Shaping a nanobody against Csm2

The surface that this nanobody covers on Csm2, a type III-A CRISPR-associated protein from Brachyspira, joins helix and strand residues near the start of the chain with the last helix and its tail. All structures and effects here come from comparing computed models, not from measurement.

Target sequence: MLDINKAKDFVENNLCRKNMKNELISQISTSQIRKFLSAVNKINNKINYRNNSDVLSDDIVAEIAYMRIQFAYILGKNKGNRELEKLHEKLDNAITDINNSKAKFINFARYVEAIVAYHKFYGGRD

Starting nanobody: EVQLVESGGGLVQPGRSLTLSCAASGFAVSSYLMGWYRQAPGKQRELVAAIMDFMIYYADSVKGRFTISRDNAKNSIYLQMNSLRPEDTALYYCARRPEGGSGYDYDVWGQGTQVTVSS

In silico complex, binder last:
């Protein structure tokens, strides 16, 4: 259900606040967003892209399930950040939709990459 | 030496168009977030549009009327302003965010070019 073409709108409307100069400022730190991307890339690097099968191995499915725990941990260490809560909810809902589909995981990974790009554009900080 | 030089401002009637140019020297515009800001008399300077790579932002008040663009060969950015209104009257500035920077901590500003929209 993630639409990479809507990543810009998601960041603007959910992860940023506008100041008096019409500047959008991301409320997610660079260190926080990098933790999400790192977890995704770790799994992505293990996927076999050489075959045409859309079915992920049981080992990869297990790692995707563990990634949900990693994402919950990131949120738990940063309690009170509303924008991080919105990001976590968006991504966690999308993870449950992946099941064992390679195509859905690739789309998820690209969406996270898009979020990171727009985070840098809107001046996220550590 | 790093410089930004704006041009293309002027006096125009409501509903007309202008193109602002910002020529950069001492650095490549393609490597930085570049922005157009404006400041009307008695008002705070505000962001109009920004560009970095393929990512573009417009203030709500100018969406659909203004277009920011970049020409890497001429090392310049542009602001195409269509359907101009009196409230667009302001001094328009080009600005650069430092490499590796975040937020809106611009390190280079041009001197500005005046746009006046009046009958």
């Amino acid at each position: 259900m993630l639409d990479i073409n809507k990543a810009k709108d998601f960041v603007e409307n959910n992860l940023c606040r506008k100041n008096m100069k019409n500047e959008l400022i991301s409320q997610i730190s660079t260190s926080q967003i990098r933790k999400f991307l790192s977890a995704v890339n770790k799994i992505n690097n293990k996927i076999n892209y050489r075959n045409n099968s859309d079915v992920l191995s049981d080992d990869i499915v297990a790692e995707i399930a563990y990634m949900r725990i990693q994402f919950a941990y990131i949120l738990g260490k940063n309690k009170g950040n509303r924008e991080l809560e919105k990001l976590h909810e968006k991504l966690d809902n999308a993870i449950t939709d992946i099941n064992n589909s390679k195509a859905k995981f690739i789309n998820f990974a690209r969406y996270v990459e898009a979020i990171v790009a727009y985070h840098k554009f809107y001046g996220g900080r550590d | 030496e790093v410089q930004l030089v704006e041009s293309g401002g002027g006096l125009v009637q409501p509903g007309r168009s202008l193109t602002l140019s910002c020529a950069a020297s001492g650095f490549a515009v393609s490597s930085y977030l570049m922005g157009w800001y404006r400041q009307a008399p008695g008002k705070q300077r505000e962001l109009v549009a920004a560009i970095m790579d393929f990512m573009i932002y417009y203030a709500d008040s100018v969406k659909g009327r203004f277009t920011i663009s970049r020409d890497n060969a001429k090392n310049s950015i542009y602001l195409q302003m269509n359907s101009l209104r009196p409230e667009d009257t302001a001094l328009y500035y080009c600005a650069r965010r430092p490499e590796g920077g975040s937020g809106y901590d611009y390190d280079v500003w041009g001197q500005g070019t005046q746009v006046t929209v009046s009958s």

Numbering is sequential along each chain. The nanobody's CDR1 and CDR2 loops meet the target helix around Phe121, its framework lies along target Lys21 to Glu23, and CDR3 reaches the target's strand and tail. Each round makes swaps in the reference, the best nanobody so far, and only an improvement is carried forward.

Round 1 tries Leu33→Trp, Ile51→Met and Gly101→Tyr. Leu33 rests against target Phe121, Ile51 grazes it, and Gly101 grazes target Lys120. Does the variant retain, exceed or fall short of the reference's binding?

Prediction: It falls far short, with no reliable placement on the target. The two large rings may crowd the interface.

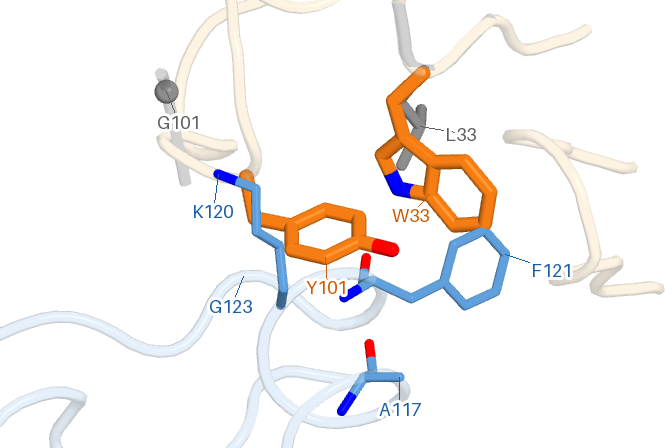
Gly101→Tyr and Leu33→Trp on the reference pose, with old side chains gray, new ones orange, and target residues including Lys120 and Phe121 blue. These views use one predicted model apiece and draw its polar contacts as dashes; the text counts only contacts that most of the models share.

Round 2 tries Ala50→Ile in CDR2, where alanine only just reaches target Phe121. Is binding increased, decreased or unchanged?

Prediction: Increased, and Ile50 joins the reference. It packs against target Phe121, while framework Leu47 gains contact with target Asn22. The larger hydrophobic side chain probably fills space beside the ring.

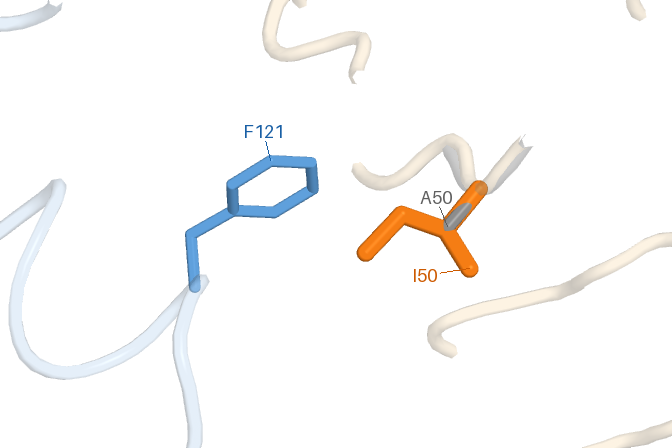
Ala50→Ile beside target Phe121.

Round 3 tries Met55→Val, Ile56→Leu and Tyr104→Trp. Met55 lies against target Tyr118 and Phe121, and Ile56's backbone hydrogen-bonds to target Lys8. In CDR3, Tyr104 covers target Glu23, Leu24 and Ile25 and hydrogen-bonds to the Leu24 backbone. Would dropping this variant mean missing a better binder?

Prediction: No, binding declines sharply, and no dependable pose emerges. Valine may lack methionine's reach, or tryptophan may fit the strand poorly.

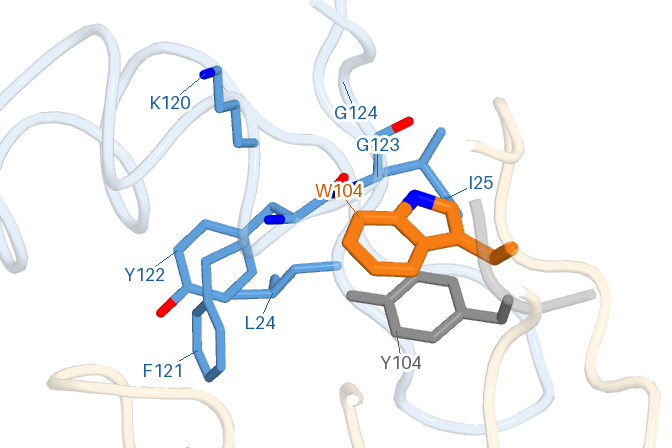
Tyr104→Trp on the reference pose, near target Leu24, Ile25 and Tyr122.

Round 4 tries Ile56→Leu, Ser102→Asp and Tyr104→Ser. Ile56 bonds to target Lys8, Ser102 brushes target Arg125, and Tyr104 covers the target strand. Does binding match, exceed or trail the reference?

Prediction: It trails badly, without a settled pose. Losing the ring that covers the strand is a plausible cause.

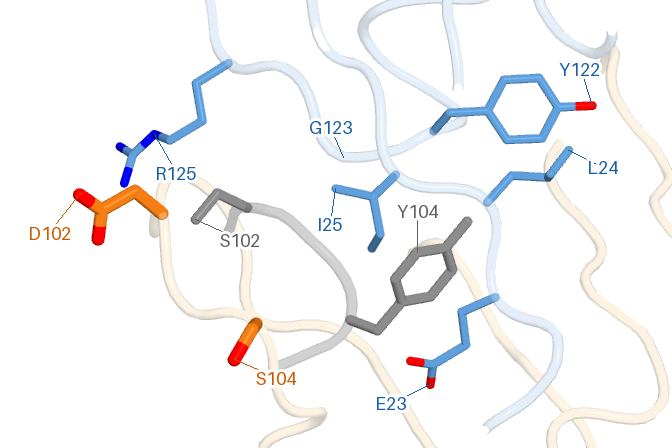
Tyr104→Ser and Ser102→Asp on the reference pose, near target Leu24 and Arg125.

Round 5 tries Ile51→Gln, Met55→Leu and Gly100→Glu. Ile51 grazes target Phe121, Met55 meets target Tyr118 and Phe121, and Gly100 has no steady partner. Does binding rise, fall or hold?

Prediction: It falls steeply. With no reliable complex to inspect, the cause is unresolved.

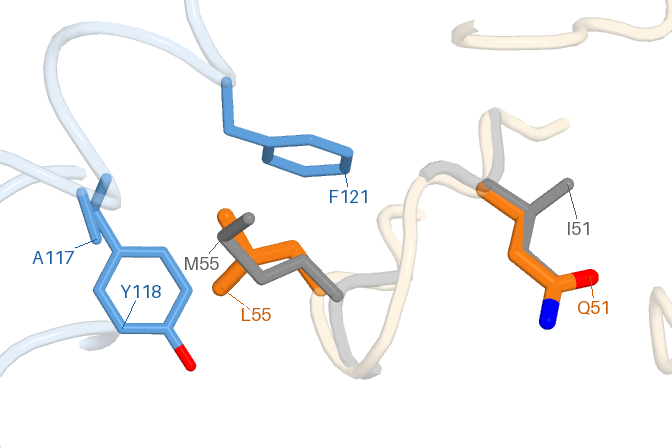
Met55→Leu and Ile51→Gln on the reference pose, near target Tyr118 and Phe121.

Round 6 tries Met52→Gly, Tyr57→Phe and Tyr104→Phe. Met52 touches target Phe121, Tyr57 meets target Glu12, Leu24, Phe121 and Tyr122, and Tyr104 bonds to target Leu24. Would skipping this variant cost us a better binder?

Prediction: No, it binds far worse and cannot be placed with confidence. Removing a side chain and two hydroxyls may sacrifice both packing and hydrogen bonding.

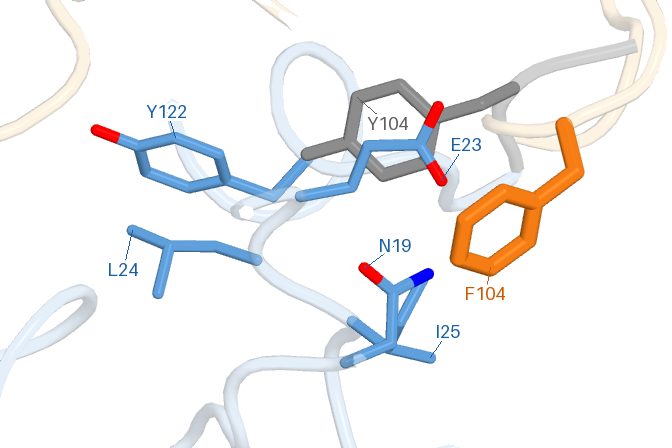
Tyr104→Phe on the reference pose, near target Glu23, Leu24 and Ile25.

Round 7 tries Ile51→Gly, Met52→Leu and Tyr104→Ile. Ile51 skims target Phe121, Met52 presses against it, and Tyr104 lies on the target strand. Does the variant equal, beat or fall short of the reference?

Prediction: It falls far short, with no convincing pose. Isoleucine cannot supply tyrosine's hydrogen bond, and glycine may loosen CDR2.

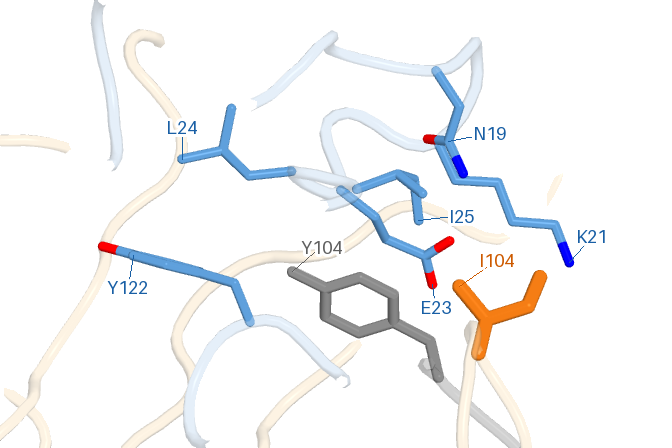
Tyr104→Ile on the reference pose, near target Glu23, Leu24 and Ile25.

Round 8 tries Phe54→Leu, Gly100→Thr and Ser102→Pro. Phe54 brushes target Tyr118, Ser102 brushes target Arg125, and Gly100 makes no lasting contact. Is binding increased, decreased or unchanged?

Prediction: Greatly decreased, with no trustworthy placement. Such light contacts hardly explain this, though threonine and proline could restrict the shape of CDR3.

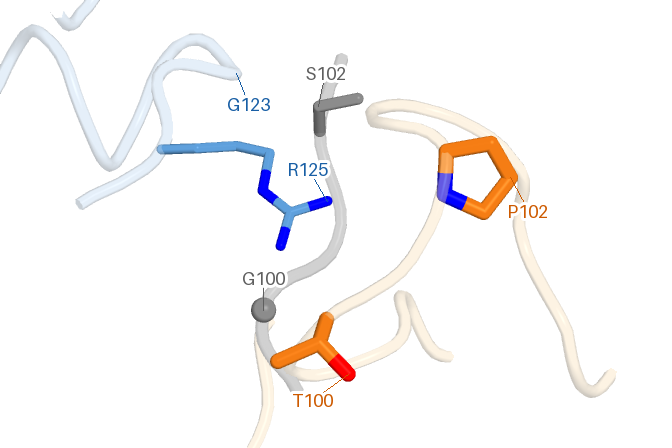
Ser102→Pro and Gly100→Thr on the reference pose, near target Gly123 and Arg125.

Round 9 tries Leu33→Val, Met52→Arg and Tyr57→His. All three old residues touch target Phe121, and Tyr57 also meets target Glu12, Leu24 and Tyr122. Would dropping this variant mean missing a better binder?

Prediction: Yes, it binds better and becomes the reference. All three positions still touch target Phe121. His57 loses target Glu12 but hydrogen-bonds to target Tyr122. Elsewhere, Phe54 settles against target Tyr118, Met55 reaches target Ala117, and Arg97 bonds to the backbone of target Phe121. The loops may fit the helix more closely, though no single swap can take the credit.

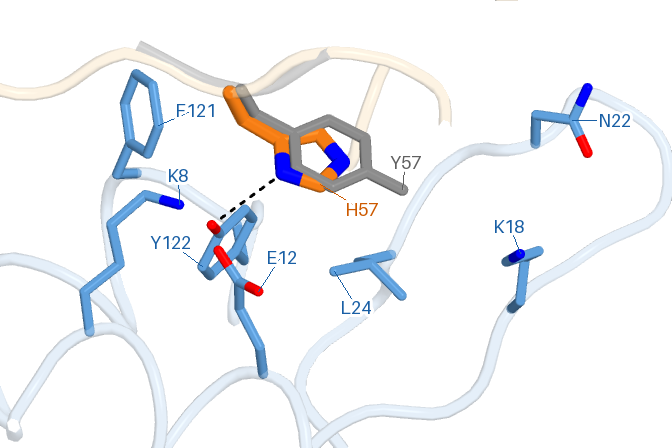
Tyr57→His among target Glu12, Leu24, Phe121 and Tyr122.

Round 10 tries Arg52→Gln, Arg97→Lys and Gly103→Ser. Arg52 rests on target Phe121, Arg97 bonds to the backbone of target Lys120 and Phe121, and Gly103 shares a backbone hydrogen bond with target Gly123. Does binding match, exceed or trail the reference?

Prediction: It trails far behind. Gln52 keeps its packing, but Lys97 loses the bond to target Lys120, Ser103 bonds to the backbone of target Tyr122 instead of Gly123, and His57 loses its hydrogen bond. Lysine's single amine probably bridges backbone oxygens less well than arginine's broad tip.

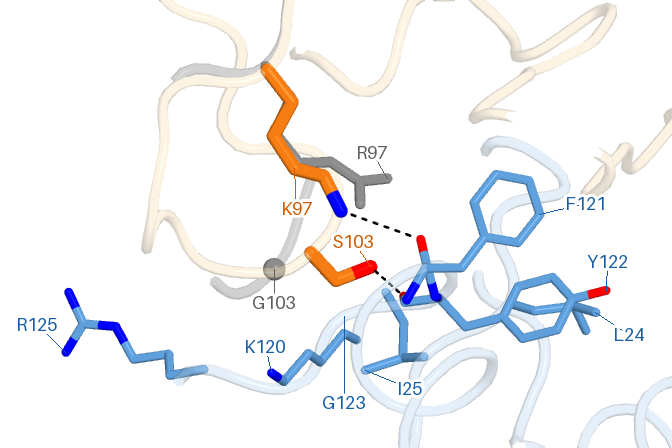
Gly103→Ser and Arg97→Lys beside target Lys120 through Gly123.

Round 11 tries Pro98→Lys, Glu99→Gly and Ser102→Gly in CDR3. Only Ser102 has a steady partner, target Arg125. Does binding rise, fall or hold?

Prediction: It rises, and all three swaps enter the reference. Lys98 and Gly99 make no lasting contact, and Gly102 merely skims target Gly123 to Arg125. The contacts do not explain the gain, although a more flexible loop might settle more easily.

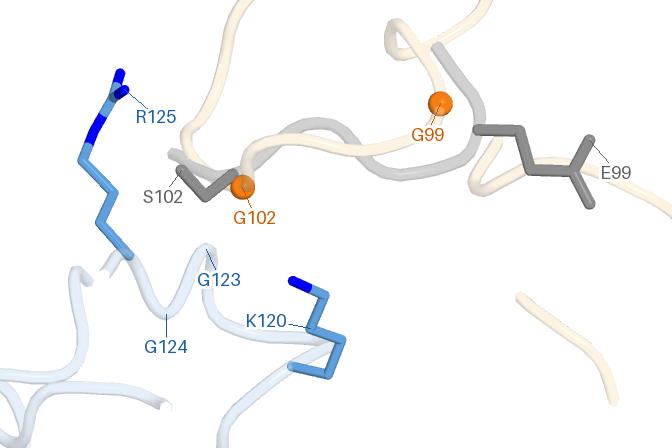
Ser102→Gly and Glu99→Gly near target Lys120 and Gly123 through Arg125.

Round 12 tries Ile51→Val, Phe54→Leu and Asp105→Asn. Ile51 grazes target Phe121, Phe54 leans on target Tyr118, and Asp105 forms a salt bridge with target Arg125. Would discarding this variant lose a better binder?

Prediction: No, binding declines. Val51 still grazes its partner, Leu54 scarcely reaches target Tyr118, Asn105 has no steady contact, and His57 loses its hydrogen bond. Lost charge pairing and aromatic packing may both contribute.

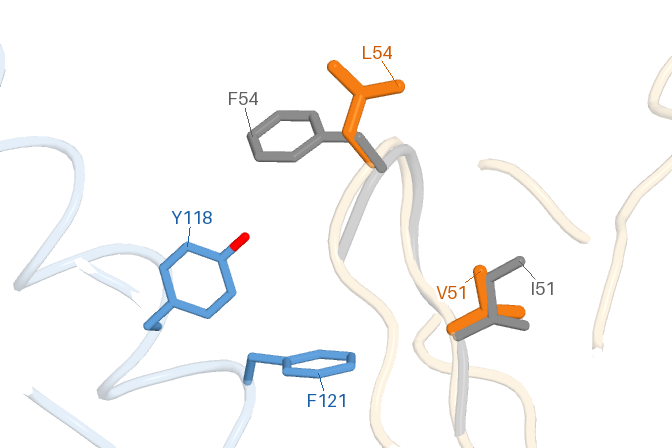
Phe54→Leu and Ile51→Val beside target Tyr118 and Phe121.

Round 13 tries Tyr104→Phe alone. Tyr104 now touches target Glu23, Leu24, Ile25, Tyr122 and Gly123, and bonds to the Leu24 backbone. Does the variant retain, exceed or fall short of the reference's binding?

Prediction: It falls short. Phe104 keeps only target Ile25, and Gly103 loses its bond to target Gly123. Since only the hydroxyl is removed, it likely anchors both the ring and the neighbouring loop.

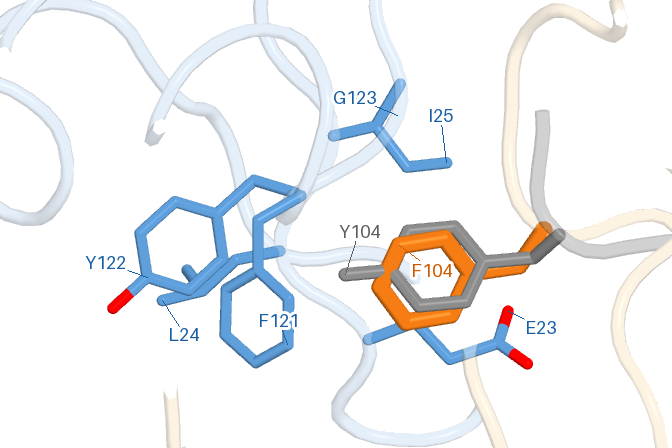
Tyr104→Phe among target Leu24, Ile25, Tyr122 and Gly123.

Round 14 tries Ile51→Leu, Tyr104→Arg and Tyr106→Leu. Ile51 and Tyr106 lightly touch target Phe121 and Glu23 respectively, while Tyr104 spans the target's strand and tail. Is binding increased, decreased or unchanged?

Prediction: Sharply decreased, with no dependable pose. Flexible, charged arginine is probably a poor substitute for an anchored ring.

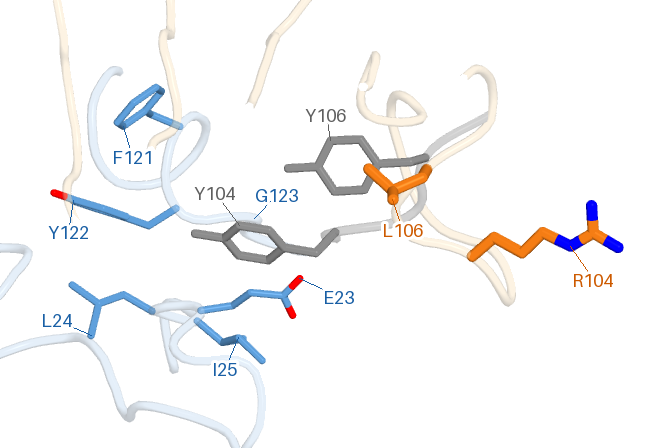
Tyr104→Arg and Tyr106→Leu on the reference pose, near target Glu23, Leu24 and Tyr122.

Round 15 tries Ile50→Tyr, His57→Tyr and Gly103→Arg. Ile50 and His57 touch target Phe121, His57 bonds to target Tyr122, and Gly103 bonds to target Gly123. Would skipping this variant mean missing a better binder?

Prediction: No, binding drops steeply and the pose is uncertain. Earlier references accommodate Tyr57, so crowding at binder position 50 or 103 seems the likelier cause.

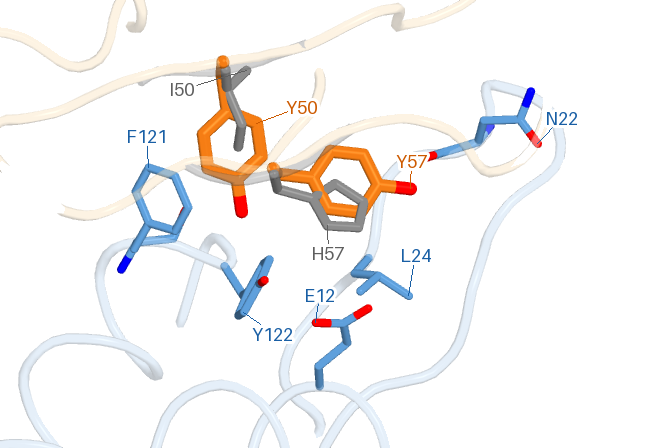
His57→Tyr and Ile50→Tyr on the reference pose, near target Leu24, Phe121 and Tyr122.

Round 16 tries Val33→Leu, Ile50→Ala and Lys98→Ser. Val33 and Ile50 sit against target Phe121, and Lys98 has no steady partner. Does binding match, exceed or trail the reference?

Prediction: It trails by a wide margin, without a reliable pose. Alanine may reopen the space filled in round 2. Yet Leu33 and Ala50 both occur in the starting complex, so their surroundings probably matter too.

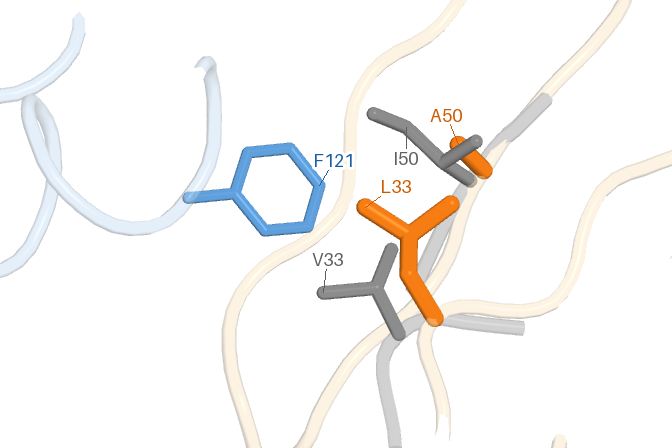
Val33→Leu and Ile50→Ala beside target Phe121.

Round 17 tries Gly103→Phe, where glycine pairs backbone to backbone with target Gly123. Does binding rise, fall or hold?

Prediction: It falls sharply. The hydrogen bond disappears, and Phe103 only brushes target Gly124 and Arg125. Having no side chain probably lets glycine bring the backbones together.

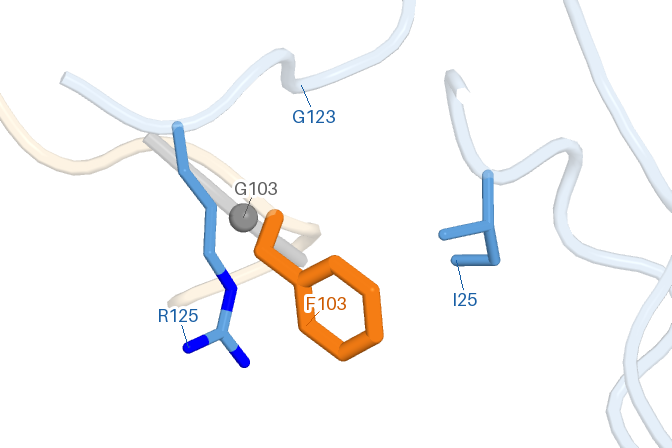
Gly103→Phe near target Ile25, Gly123 and Arg125.

Round 18 tries Val33→Tyr, Ile50→Leu and His57→Leu. All three old residues contact target Phe121, and His57 bonds to target Tyr122. Would dropping this variant cost us a better binder?

Prediction: No, it binds far worse, with no convincing placement. Tyr33 may crowd the helix, and Leu57's side chain cannot hydrogen-bond.

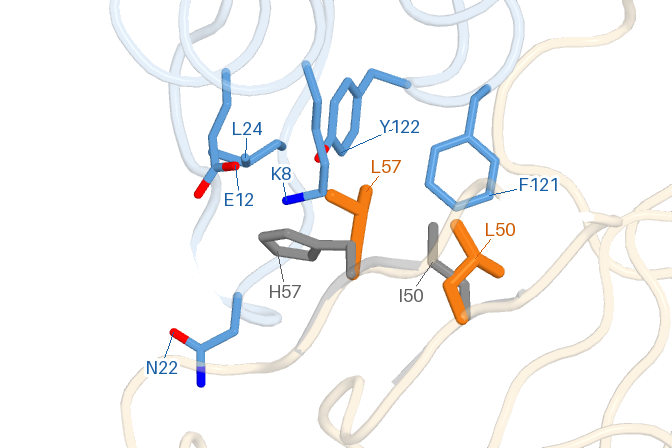
His57→Leu and Ile50→Leu on the reference pose, near target Leu24, Phe121 and Tyr122.

The best design overall is the round 11 reference, carrying Leu33→Val, Ala50→Ile, Met52→Arg, Tyr57→His, Pro98→Lys, Glu99→Gly and Ser102→Gly. It is predicted to bind far better than the start, with moderate confidence in the modelled interface.

Final nanobody: EVQLVESGGGLVQPGRSLTLSCAASGFAVSSYVMGWYRQAPGKQRELVAIIRDFMIHYADSVKGRFTISRDNAKNSIYLQMNSLRPEDTALYYCARRKGGGGGYDYDVWGQGTQVTVSS

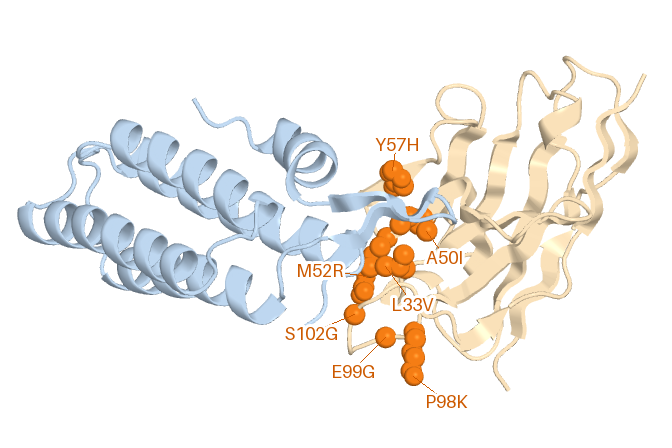
The final complex, with the target pale blue, the binder pale orange and side chains that differ from the start as orange spheres.

The predictions favor a binder that surrounds target Phe121, using Ile50 together with Val33, Arg52, Met55 and His57. Aliphatic side chains suit binder positions 33 and 50, the polar ring of His57 bonds to target Tyr122, and hydrophobic Phe54 and Met55 cover target Tyr118. In CDR3, single swaps support Tyr104, whose hydroxyl holds target Leu24, and Gly103, which pairs with target Gly123. Grouped swaps suggest keeping Arg97 for the target backbone and acidic Asp105 for target Arg125. The framework adds untested contacts along target Lys21 to Glu23, plus salt bridges from Asp60 to target Lys18 and from Lys63 to target Glu12. The predictions argue against replacing binder Tyr104 or adding bulk at 103 and, less certainly, against large rings at 33 or 50.